# Editing a nanobody against a putative steroid delta-isomerase

The target, a putative steroid delta-isomerase from Microthrix: MGTTRWTTQVWAERRPGSVSVMSADPAAILSAVESYIKFFSTNDRAGYLSLFADDAWVEDPVGSPKHQGLDAIGAFWDGSRELAPEIELRLIKVNVCGGEVAFLMEIRPMLGDQQMVMTAIDVMTFDDDARVTTLRAYFDMSEMRLADD

The starting nanobody: QVQLVESGGGSVQAGGSLRLSCAASGNLDDWQFMGWFRQGPGKEREGVASIIIASGKAYYTDSVKGRFTISQDNAKNTIYLQMNSLKPEDTAMYFCAGLRFGYPDDDPNGWFAYWGRGTQVTVSS

Computed backbone of the complex, before any changes:
Amino acid sequence: MGTTRWTTQVWAERRPGSVSVMSADPAAILSAVESYIKFFSTNDRAGYLSLFADDAWVEDPVGSPKHQGLDAIGAFWDGSRELAPEIELRLIKVNVCGGEVAFLMEIRPMLGDQQMVMTAIDVMTFDDDARVTTLRAYFDMSEMRLADD
Amino acid sequence: QVQLVESGGGSVQAGGSLRLSCAASGNLDDWQFMGWFRQGPGKEREGVASIIIASGKAYYTDSVKGRFTISQDNAKNTIYLQMNSLKPEDTAMYFCAGLRFGYPDDDPNGWFAYWGRGTQVTVSS
């Protein structure tokens, strides 16, 4: 009886904070990563761009100029497809922390009839609606090799 | 300004050889991935051979493997395509292309794929 009133008043008067105050929902973040992989792998430019906030930027790889805003991100997409119109991404591992995500993937572009592979780590930040606000990619091009089989 | 300039195309009899050159702006170390692409009559453009500049590793599409060799000469900022045992089906416009990181890059969109104008290779039987 006494502990029930104490617990009830604390919980009722101090409603648990909304998850939307500080960070996006972790399940929505995971869904955004899965959509990123899918849209990239299926060459879906409109789907890909829909994942980003209007003022998002992409630094890909880290150390290169940022692609600021949807027009620049779209231009970067277009440029990468000129050399490799077919690129498959395969998600290996994903960790969501503090409204951010880091994920390890294989990047598998086609050169003619030969599939290549390298790995990359991407880190993303999100707004409250789980749209990507920043993307930073880490890879070493010298690790590119023929894919098995 | 970033440029890729091909040379070495021409006409040759089947079984013959040609060597294509692609001179690249700046140092080859600024280029990440370079390659040769071709477009035959009535065909889509296709990748032929590529090289990862940092490692020197080369890759080939199946139809040219064993006949073509891509190489780099960092001192001349040039990549080559040595084409041996040429066949009529190798007849195409050959393009040099590469991916260059955006630094130092005056292009407002950062690094992009860059393409040469192409050089014609014609193989007659």
């Amino acid at each position: 009886m006494g502990t029930t009133r104490w617990t009830t008043q604390v919980w009722a008067e101090r409603r648990p904070g909304s998850v939307s105050v500080m960070s996006a929902d972790p399940a929505a973040i995971l869904s955004a990563v899965e959509s990123y992989i899918k849209f990239f792998s299926t060459n879906d430019r409109a789907g890909y761009l829909s994942l980003f906030a209007d003022d998002a930027w992409v630094e890909d790889p880290v150390g290169s100029p940022k692609h600021q805003g949807l027009d620049a991100i779209g231009a970067f997409w277009d440029g990468s497809r000129e050399l490799a119109p077919e690129i498959e991404l395969r998600l290996i591992k994903v960790n969501v922390c503090g409204g951010e995500v880091a994920f390890l993937m294989e990047i598998r572009p086609m050169l003619g009839d030969q599939q290549m592979v390298m790995t990359a780590i991407d880190v993303m930040t999100f707004d409250d609606d789980a749209r990507v606000t920043t993307l930073r990619a880490y890879f070493d091009m010298s690790e590119m090799r023929l894919a098995d089989d | 300004q970033v440029q890729l300039v091909e040379s070495g195309g021409g006409s040759v009899q089947a079984g013959g050889s040609l060597r294509l050159s692609c001179a690249a702006s700046g140092n080859l170390d600024d280029w990440q991935f370079m390659g040769w692409f071709r477009q035959g009559p009535g065909k889509e453009r296709e990748g032929v051979a590529s090289i990862i500049i940092a490692s020197g590793k080369a890759y080939y599409t199946d139809s040219v493997k064993g006949r073509f060799t891509i190489s780099q000469d960092n001192a001349k900022n040039t990549i080559y395509l040595q084409m041996n045992s040429l066949k009529p089906e190798d007849t195409a416009m050959y393009f040099c292309a590469g991916l260059r990181f955006g630094y130092p890059d005056d292009d407002p969109n950062g690094w992009f794929a860059y393409w040469g104008r192409g050089t014609q290779v014609t193989v007659s039987s």

All structures here are computed, and each change in binding reflects a model's judgment of the interface rather than a measurement. Residues are numbered sequentially along each chain, without an antibody numbering scheme.

The site combines helix, strand and loop. At the start, the binder's F33, F37, L99, A113 and W115 gather around the target's L83. The binder's CDR2 loop meets the target from M141 to L146, its framework hydrogen-bonds to target D113 and Q114, and its CDR3 reaches target P61, F76 and F139.

Each trial edits the parent sequence, meaning the best binder so far.

## Trial 1: Q32M/F33R/S50T/S55G

In CDR1, Q32 rests on the target's M141 and F33 on its L83. In CDR2, S50 and S55 graze target L111 and S142, respectively. Would Q32M/F33R/S50T/S55G make a stronger or a weaker candidate?

Prediction: Weaker, it seems. The model cannot place this variant reliably, so we keep the parent. A charged arginine beside the target's leucine may be costly, but no edit is tested alone.

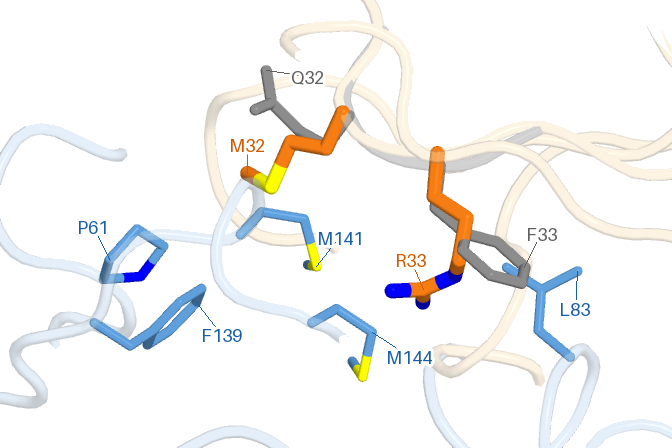
F33R and Q32M, laid onto the parent's pose near target L83 and M141, with old side chains gray, new ones orange and target residues blue. In every panel, a dashed line is a polar contact in that particular model; the text goes by what most predictions agree on, which may be fewer bonds.

## Trial 2: K57Y/Y59W/D106V/F112N

In CDR2, K57 has no lasting contact, while Y59 lies against target M116, R145 and L146 and hydrogen-bonds to the M144 backbone. In CDR3, D106 is free of the target and F112 touches its G79. Is K57Y/Y59W/D106V/F112N worse at binding than the parent?

Prediction: No, it is better, and all four edits carry forward. Y57 leans on target R145 and hydrogen-bonds to the L146 backbone. W59 covers target L111, Q114, M116 and L146, while V106 and N112 make no lasting contact. The larger aromatic surface plausibly suits this partly hydrophobic patch, though the edits share the credit.

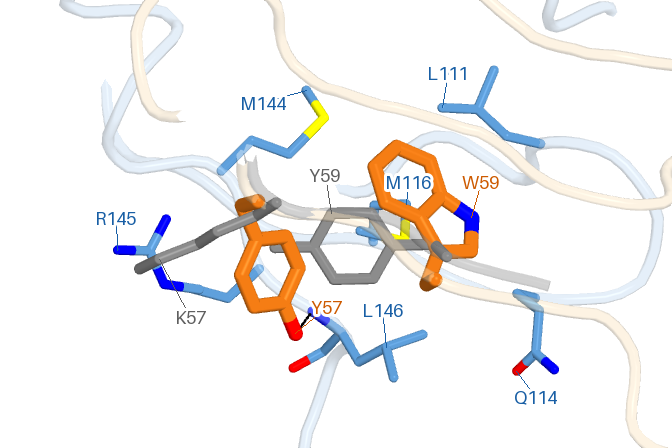
Y59W and K57Y beside target L111, Q114, M116, R145 and L146.

## Trial 3: Y57K

Y57 holds the target's R145 and L146 backbone. Does returning to lysine, Y57K, strengthen binding?

Prediction: No, binding gets weaker, and the parent stays. K57 only brushes target S142 and M144, and the binder's W59 trades target L111 and Q114 for M144 and R145. This reversal isolates a contribution from the tyrosine, probably through its packing and hydrogen bond.

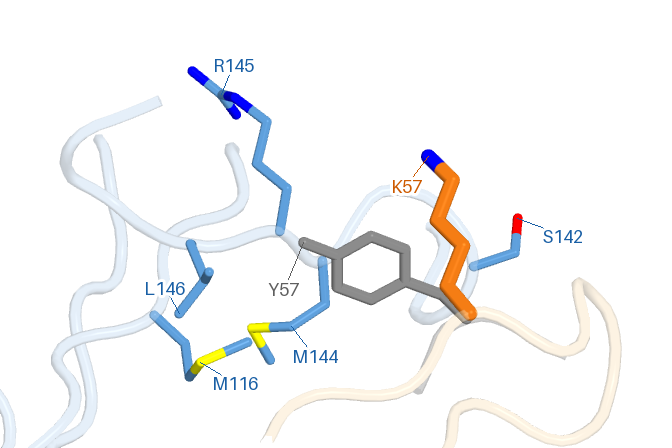
Y57K near target S142, M144, R145 and L146.

## Trial 4: S55Q

The small CDR2 residue S55 now sits against the target's S142. What does S55Q do to the interaction?

Prediction: It loosens the interaction greatly, leaving no dependable pose. Glutamine may be too long for this spot, although we have no contacts to confirm that. We keep serine.

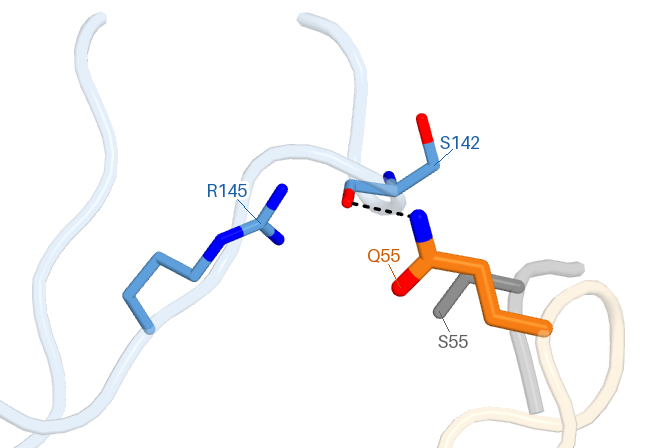
S55Q beside target S142 and R145.

## Trial 5: Y57R

Y57R replaces the ring lying along the target's R145 with a long, positive side chain. Does it compromise binding?

Prediction: Yes, binding is compromised, so tyrosine stays. R57 only skims target M144 and R145, the hydrogen bond to L146 disappears, and the binder's W59 again leaves target L111 and Q114. Like lysine, arginine probably suffers from losing the ring and bringing positive charge near the target's R145.

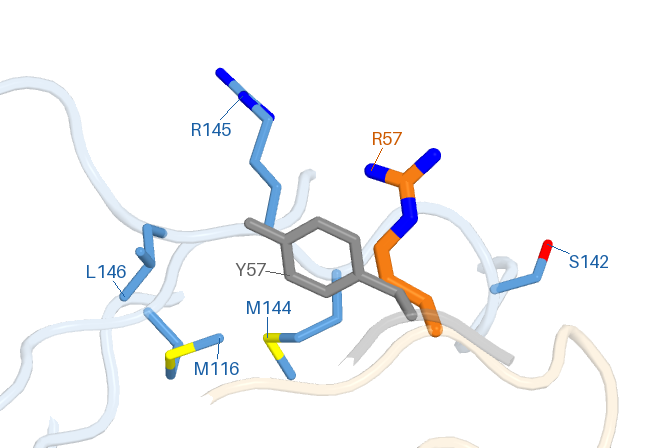
Y57R near target M144, R145 and L146.

## Trial 6: Y103D

Y103, in CDR3, has no persistent contact with the target in this parent. Would Y103D be a stronger or a weaker candidate?

Prediction: Neither; it seems equivalent. The aspartate also stays clear of the target, which probably explains why so different a side chain is tolerated. The edit is not carried forward.

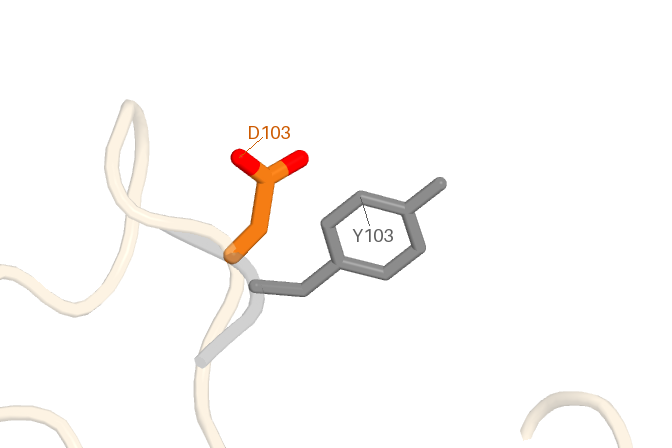
Y103D, with no target residue close enough to be drawn.

## Trial 7: S55Q/N109K

S55 touches the target's S142, and N109 in CDR3 touches its A75. Is S55Q/N109K worse at binding than the parent?

Prediction: Yes, much worse, with no trustworthy pose, and both edits are dropped. S55Q does as much alone, so we learn only that N109K fails to rescue it.

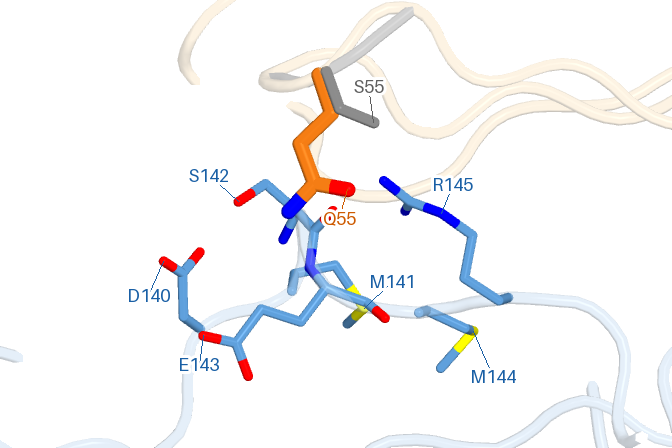
S55Q from this variant, laid onto the parent's pose near target M141, S142 and R145.

## Trial 8: N109P

N109P puts a rigid proline where asparagine meets the target's A75. Does it strengthen binding?

Prediction: No, binding stays about the same, and the parent remains. P109 grazes target H67. The binder's F37 loses target L83, and its W111 loses P61 and a hydrogen bond to the D60 backbone. Those losses do not show in the outcome.

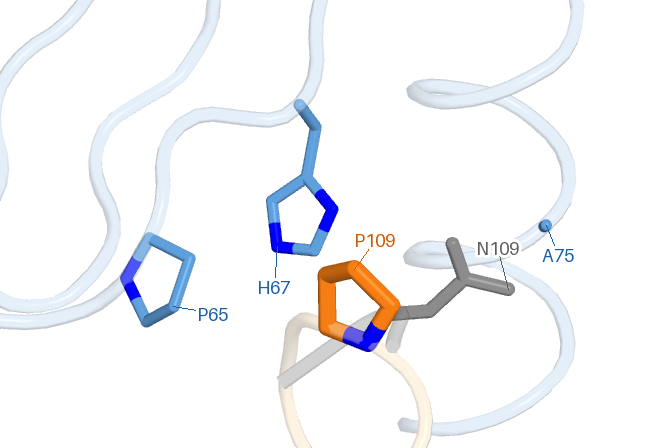
N109P near target P65, H67 and A75.

## Trial 9: G98S

G98, at the base of CDR3, lies just within reach of the target's L83. What does G98S do to the interaction?

Prediction: It loosens the interaction, so glycine stays. Serine touches target L83 just as lightly, and the contacts offer no explanation. Perhaps the loop needs glycine's small size or backbone freedom.

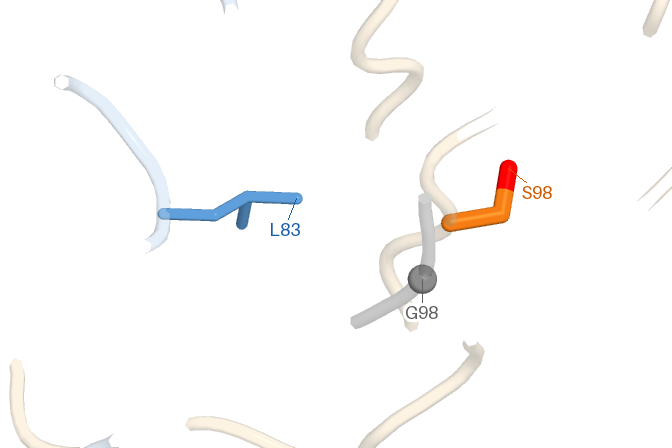
G98S beside target L83.

## Trial 10: F33Y/S55G/Y57L/F101G

F33 contacts target L83 and L111, S55 meets S142, Y57 holds R145 and L146, and F101 in CDR3 covers P61 and S64. Does F33Y/S55G/Y57L/F101G compromise binding?

Prediction: Yes, severely. No reliable pose emerges, and the parent stands. Removing the rings at 57 and 101 probably strips away useful packing, but we cannot divide the blame among the edits.

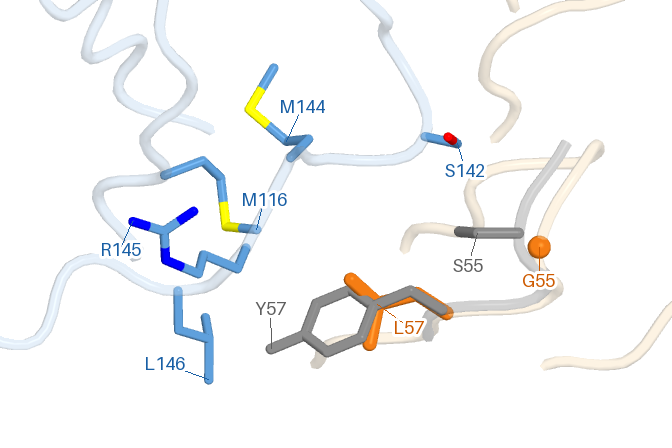
Y57L and S55G near target S142, R145 and L146.

## Trial 11: Q32R/W59F/G98S/L99N

Q32 rests on target M141, and W59 spans L111, Q114, M116 and L146. L99 presses against target L83, which G98 grazes. Would Q32R/W59F/G98S/L99N be a stronger or a weaker candidate?

Prediction: Far weaker, it seems, with no settled pose, so nothing carries forward. G98S is already unfavorable alone. A smaller ring at 59 and a polar residue against the target's L83 may add to the cost.

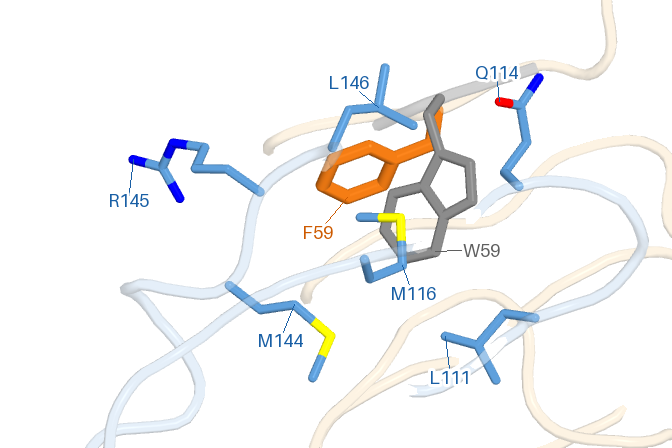
W59F, laid onto the parent's pose near target L111, Q114, M116 and L146.

## Trial 12: W59R/P108L

W59 covers the target patch around L111, M116 and L146, whereas P108 in CDR3 has no regular contact. Is W59R/P108L worse at binding than the parent?

Prediction: Yes, far worse, and the model finds no convincing placement. We keep the parent. Arginine against hydrophobic side chains is the likelier cause, though losing proline could also reshape CDR3.

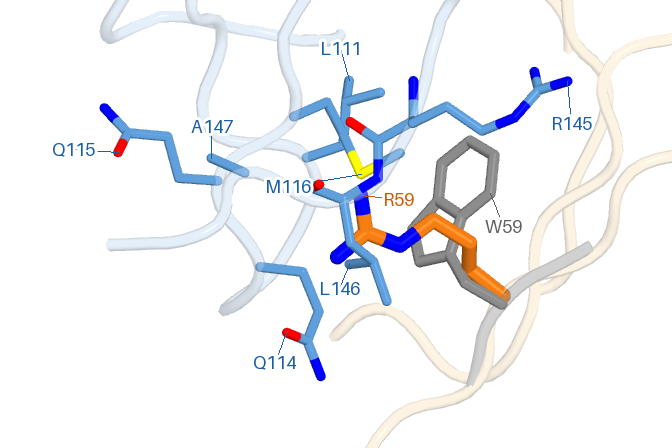
W59R, laid onto the parent's pose near target L111, M116, R145 and L146.

## Trial 13: S55D/G102P

S55 lies against the target's S142, and G102 in CDR3 just brushes its P65. Does S55D/G102P strengthen binding?

Prediction: Yes, it strengthens binding greatly, and this becomes the parent. D55 forms a salt bridge with target R145, while P102 settles against target P61 and S64, and the binder's F101 lets go of P61. Aspartate is shorter than glutamine and offers a complementary charge; proline adds nonpolar surface and may stiffen the loop. Either edit, or both, could drive the gain.

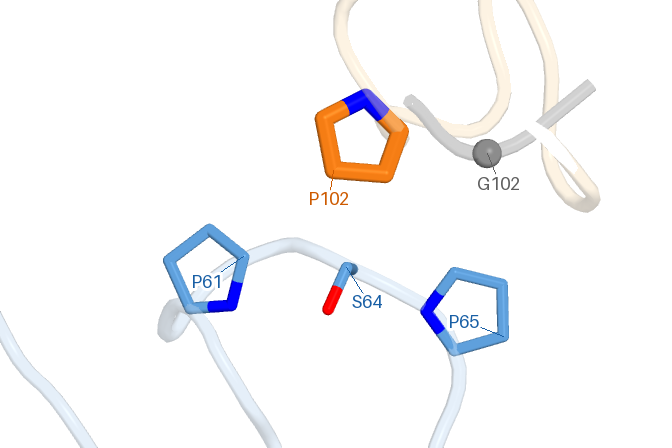
G102P beside target P61, S64 and P65.

## Trial 14: A113N

The binder's A113, late in CDR3, sits against the target's L83. What does A113N do to the interaction?

Prediction: It loosens the interaction, so alanine stays. N113 keeps target L83 and adds hydrogen bonds to E82 and the G79 backbone. However, the binder's Y103, which touches target P61 and G63 in this parent, loses both, and its W111 leaves target H67. The new bonds may come at the price of displacing CDR3.

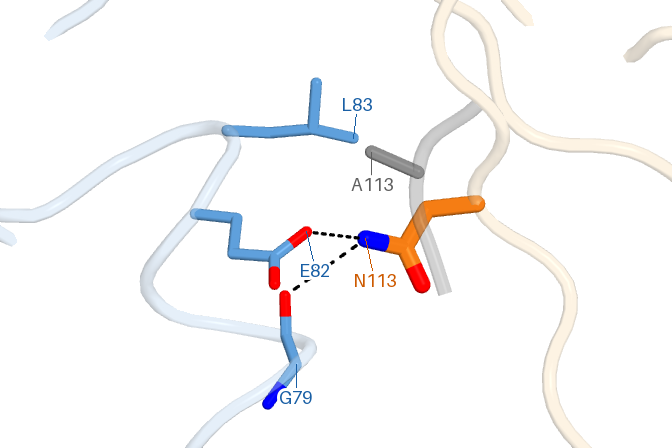
A113N beside target G79, E82 and L83.

## Trial 15: Y57H

In this parent, Y57 lies along target R145 and hydrogen-bonds to D149 and the L146 backbone. Does Y57H compromise binding?

Prediction: Yes, heavily, and we keep tyrosine. The pose shifts, H57 retains only a contact with target L146, and the salt bridge from binder D55 to target R145 breaks. A ring alone appears insufficient; tyrosine's reach and hydroxyl probably matter too.

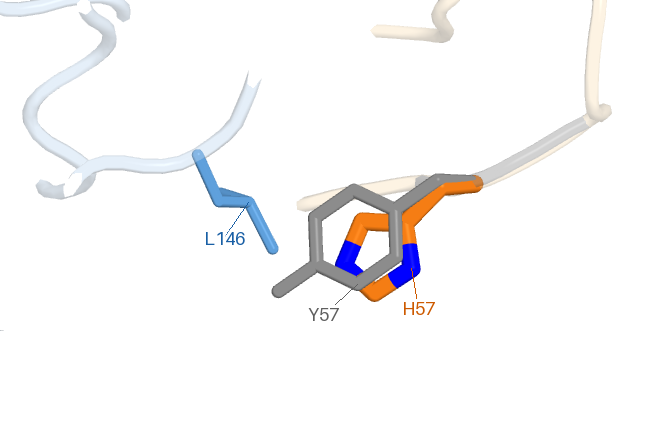
Y57H near target L146, with the old binder laid onto the new pose.

## Trial 16: S50G

S50, at the start of CDR2, has no sustained contact with the target in this parent. Would S50G be a stronger or a weaker candidate?

Prediction: Stronger, it seems, and the edit carries forward. G50 makes no lasting contact either, but the binder's W111 gains target P61, F139 and M141 while leaving H67, and its W59 releases target M144. The effect looks indirect: removing a side chain may let W111 settle into a hydrophobic patch.

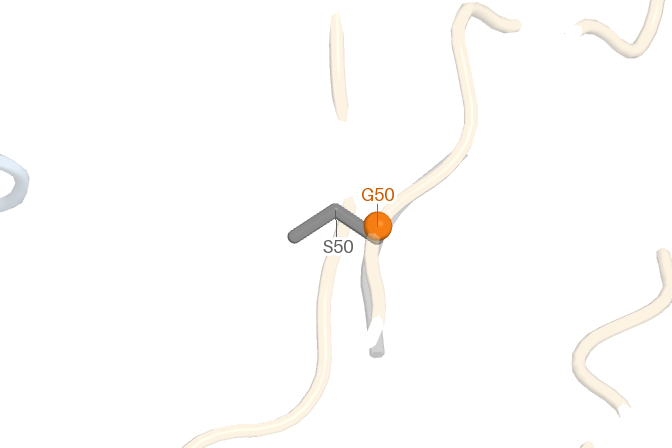
S50G, with no target residue close enough to be drawn.

## Trial 17: Y57V/P108K

Y57 engages target R145 and the L146 backbone, and P108 lightly touches target P65. Is Y57V/P108K worse at binding than the parent?

Prediction: Yes, much worse, so the parent stays. The pose moves, V57 touches only target L146, K108 has no lasting partner, and the binder's P102 loses target P61. Losing tyrosine fits the other results at 57, though P108K may contribute.

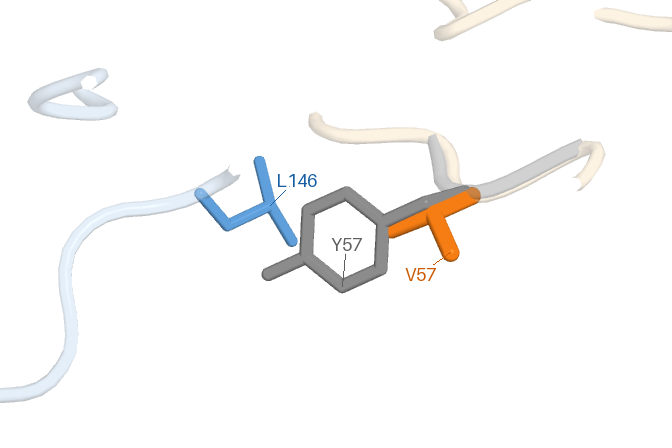
Y57V near target L146, with the old binder laid onto the new pose.

## What this target wants

The best design comes from trial 16 and carries S50G/S55D/K57Y/Y59W/G102P/D106V/F112N. Its interface is modelled with confidence, and it is predicted to bind far better than the start.

Its sequence: QVQLVESGGGSVQAGGSLRLSCAASGNLDDWQFMGWFRQGPGKEREGVAGIIIADGYAWYTDSVKGRFTISQDNAKNTIYLQMNSLKPEDTAMYFCAGLRFPYPDVDPNGWNAYWGRGTQVTVSS

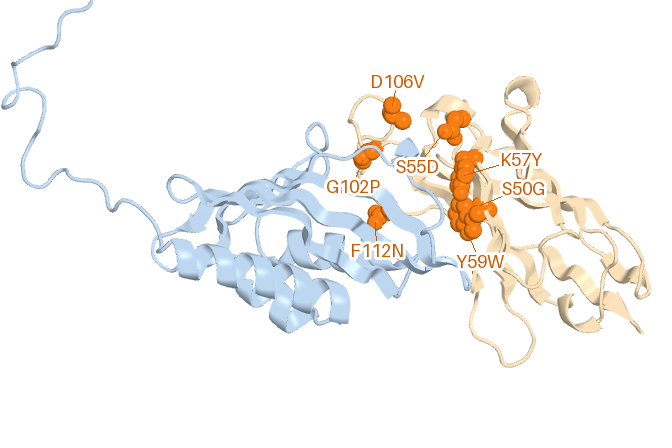
The final complex, with the target pale blue, the binder pale orange and side chains that differ from the start as orange spheres.

The predictions favor a CDR2 fitted to the target's R145 and L146. Tyrosine at binder position 57 has the firmest support, since lysine, arginine and histidine each do worse as single edits. Beside it, the favored design has a short acid at 55 for target R145 and a broad aromatic at 59 for target L111, Q114, M116 and L146, though neither is introduced alone.

In CDR3, the predictions favor proline at 102 against target P61 and S64, also introduced in combination, and W111 among target P61, F76, F139 and M141. Glycine is preferred to serine at binder positions 50 and 98. The binder's F33, F37, L99, A113 and W115 keep a nonpolar surface around target L83, while its T61 and D62 hydrogen-bond to target D113.

The predictions argue against positive charge at 57, glutamine at 55 and asparagine at 113, despite its extra hydrogen bonds. More tentatively, they discourage arginine at 59 and added polar or charged groups facing the target's L83.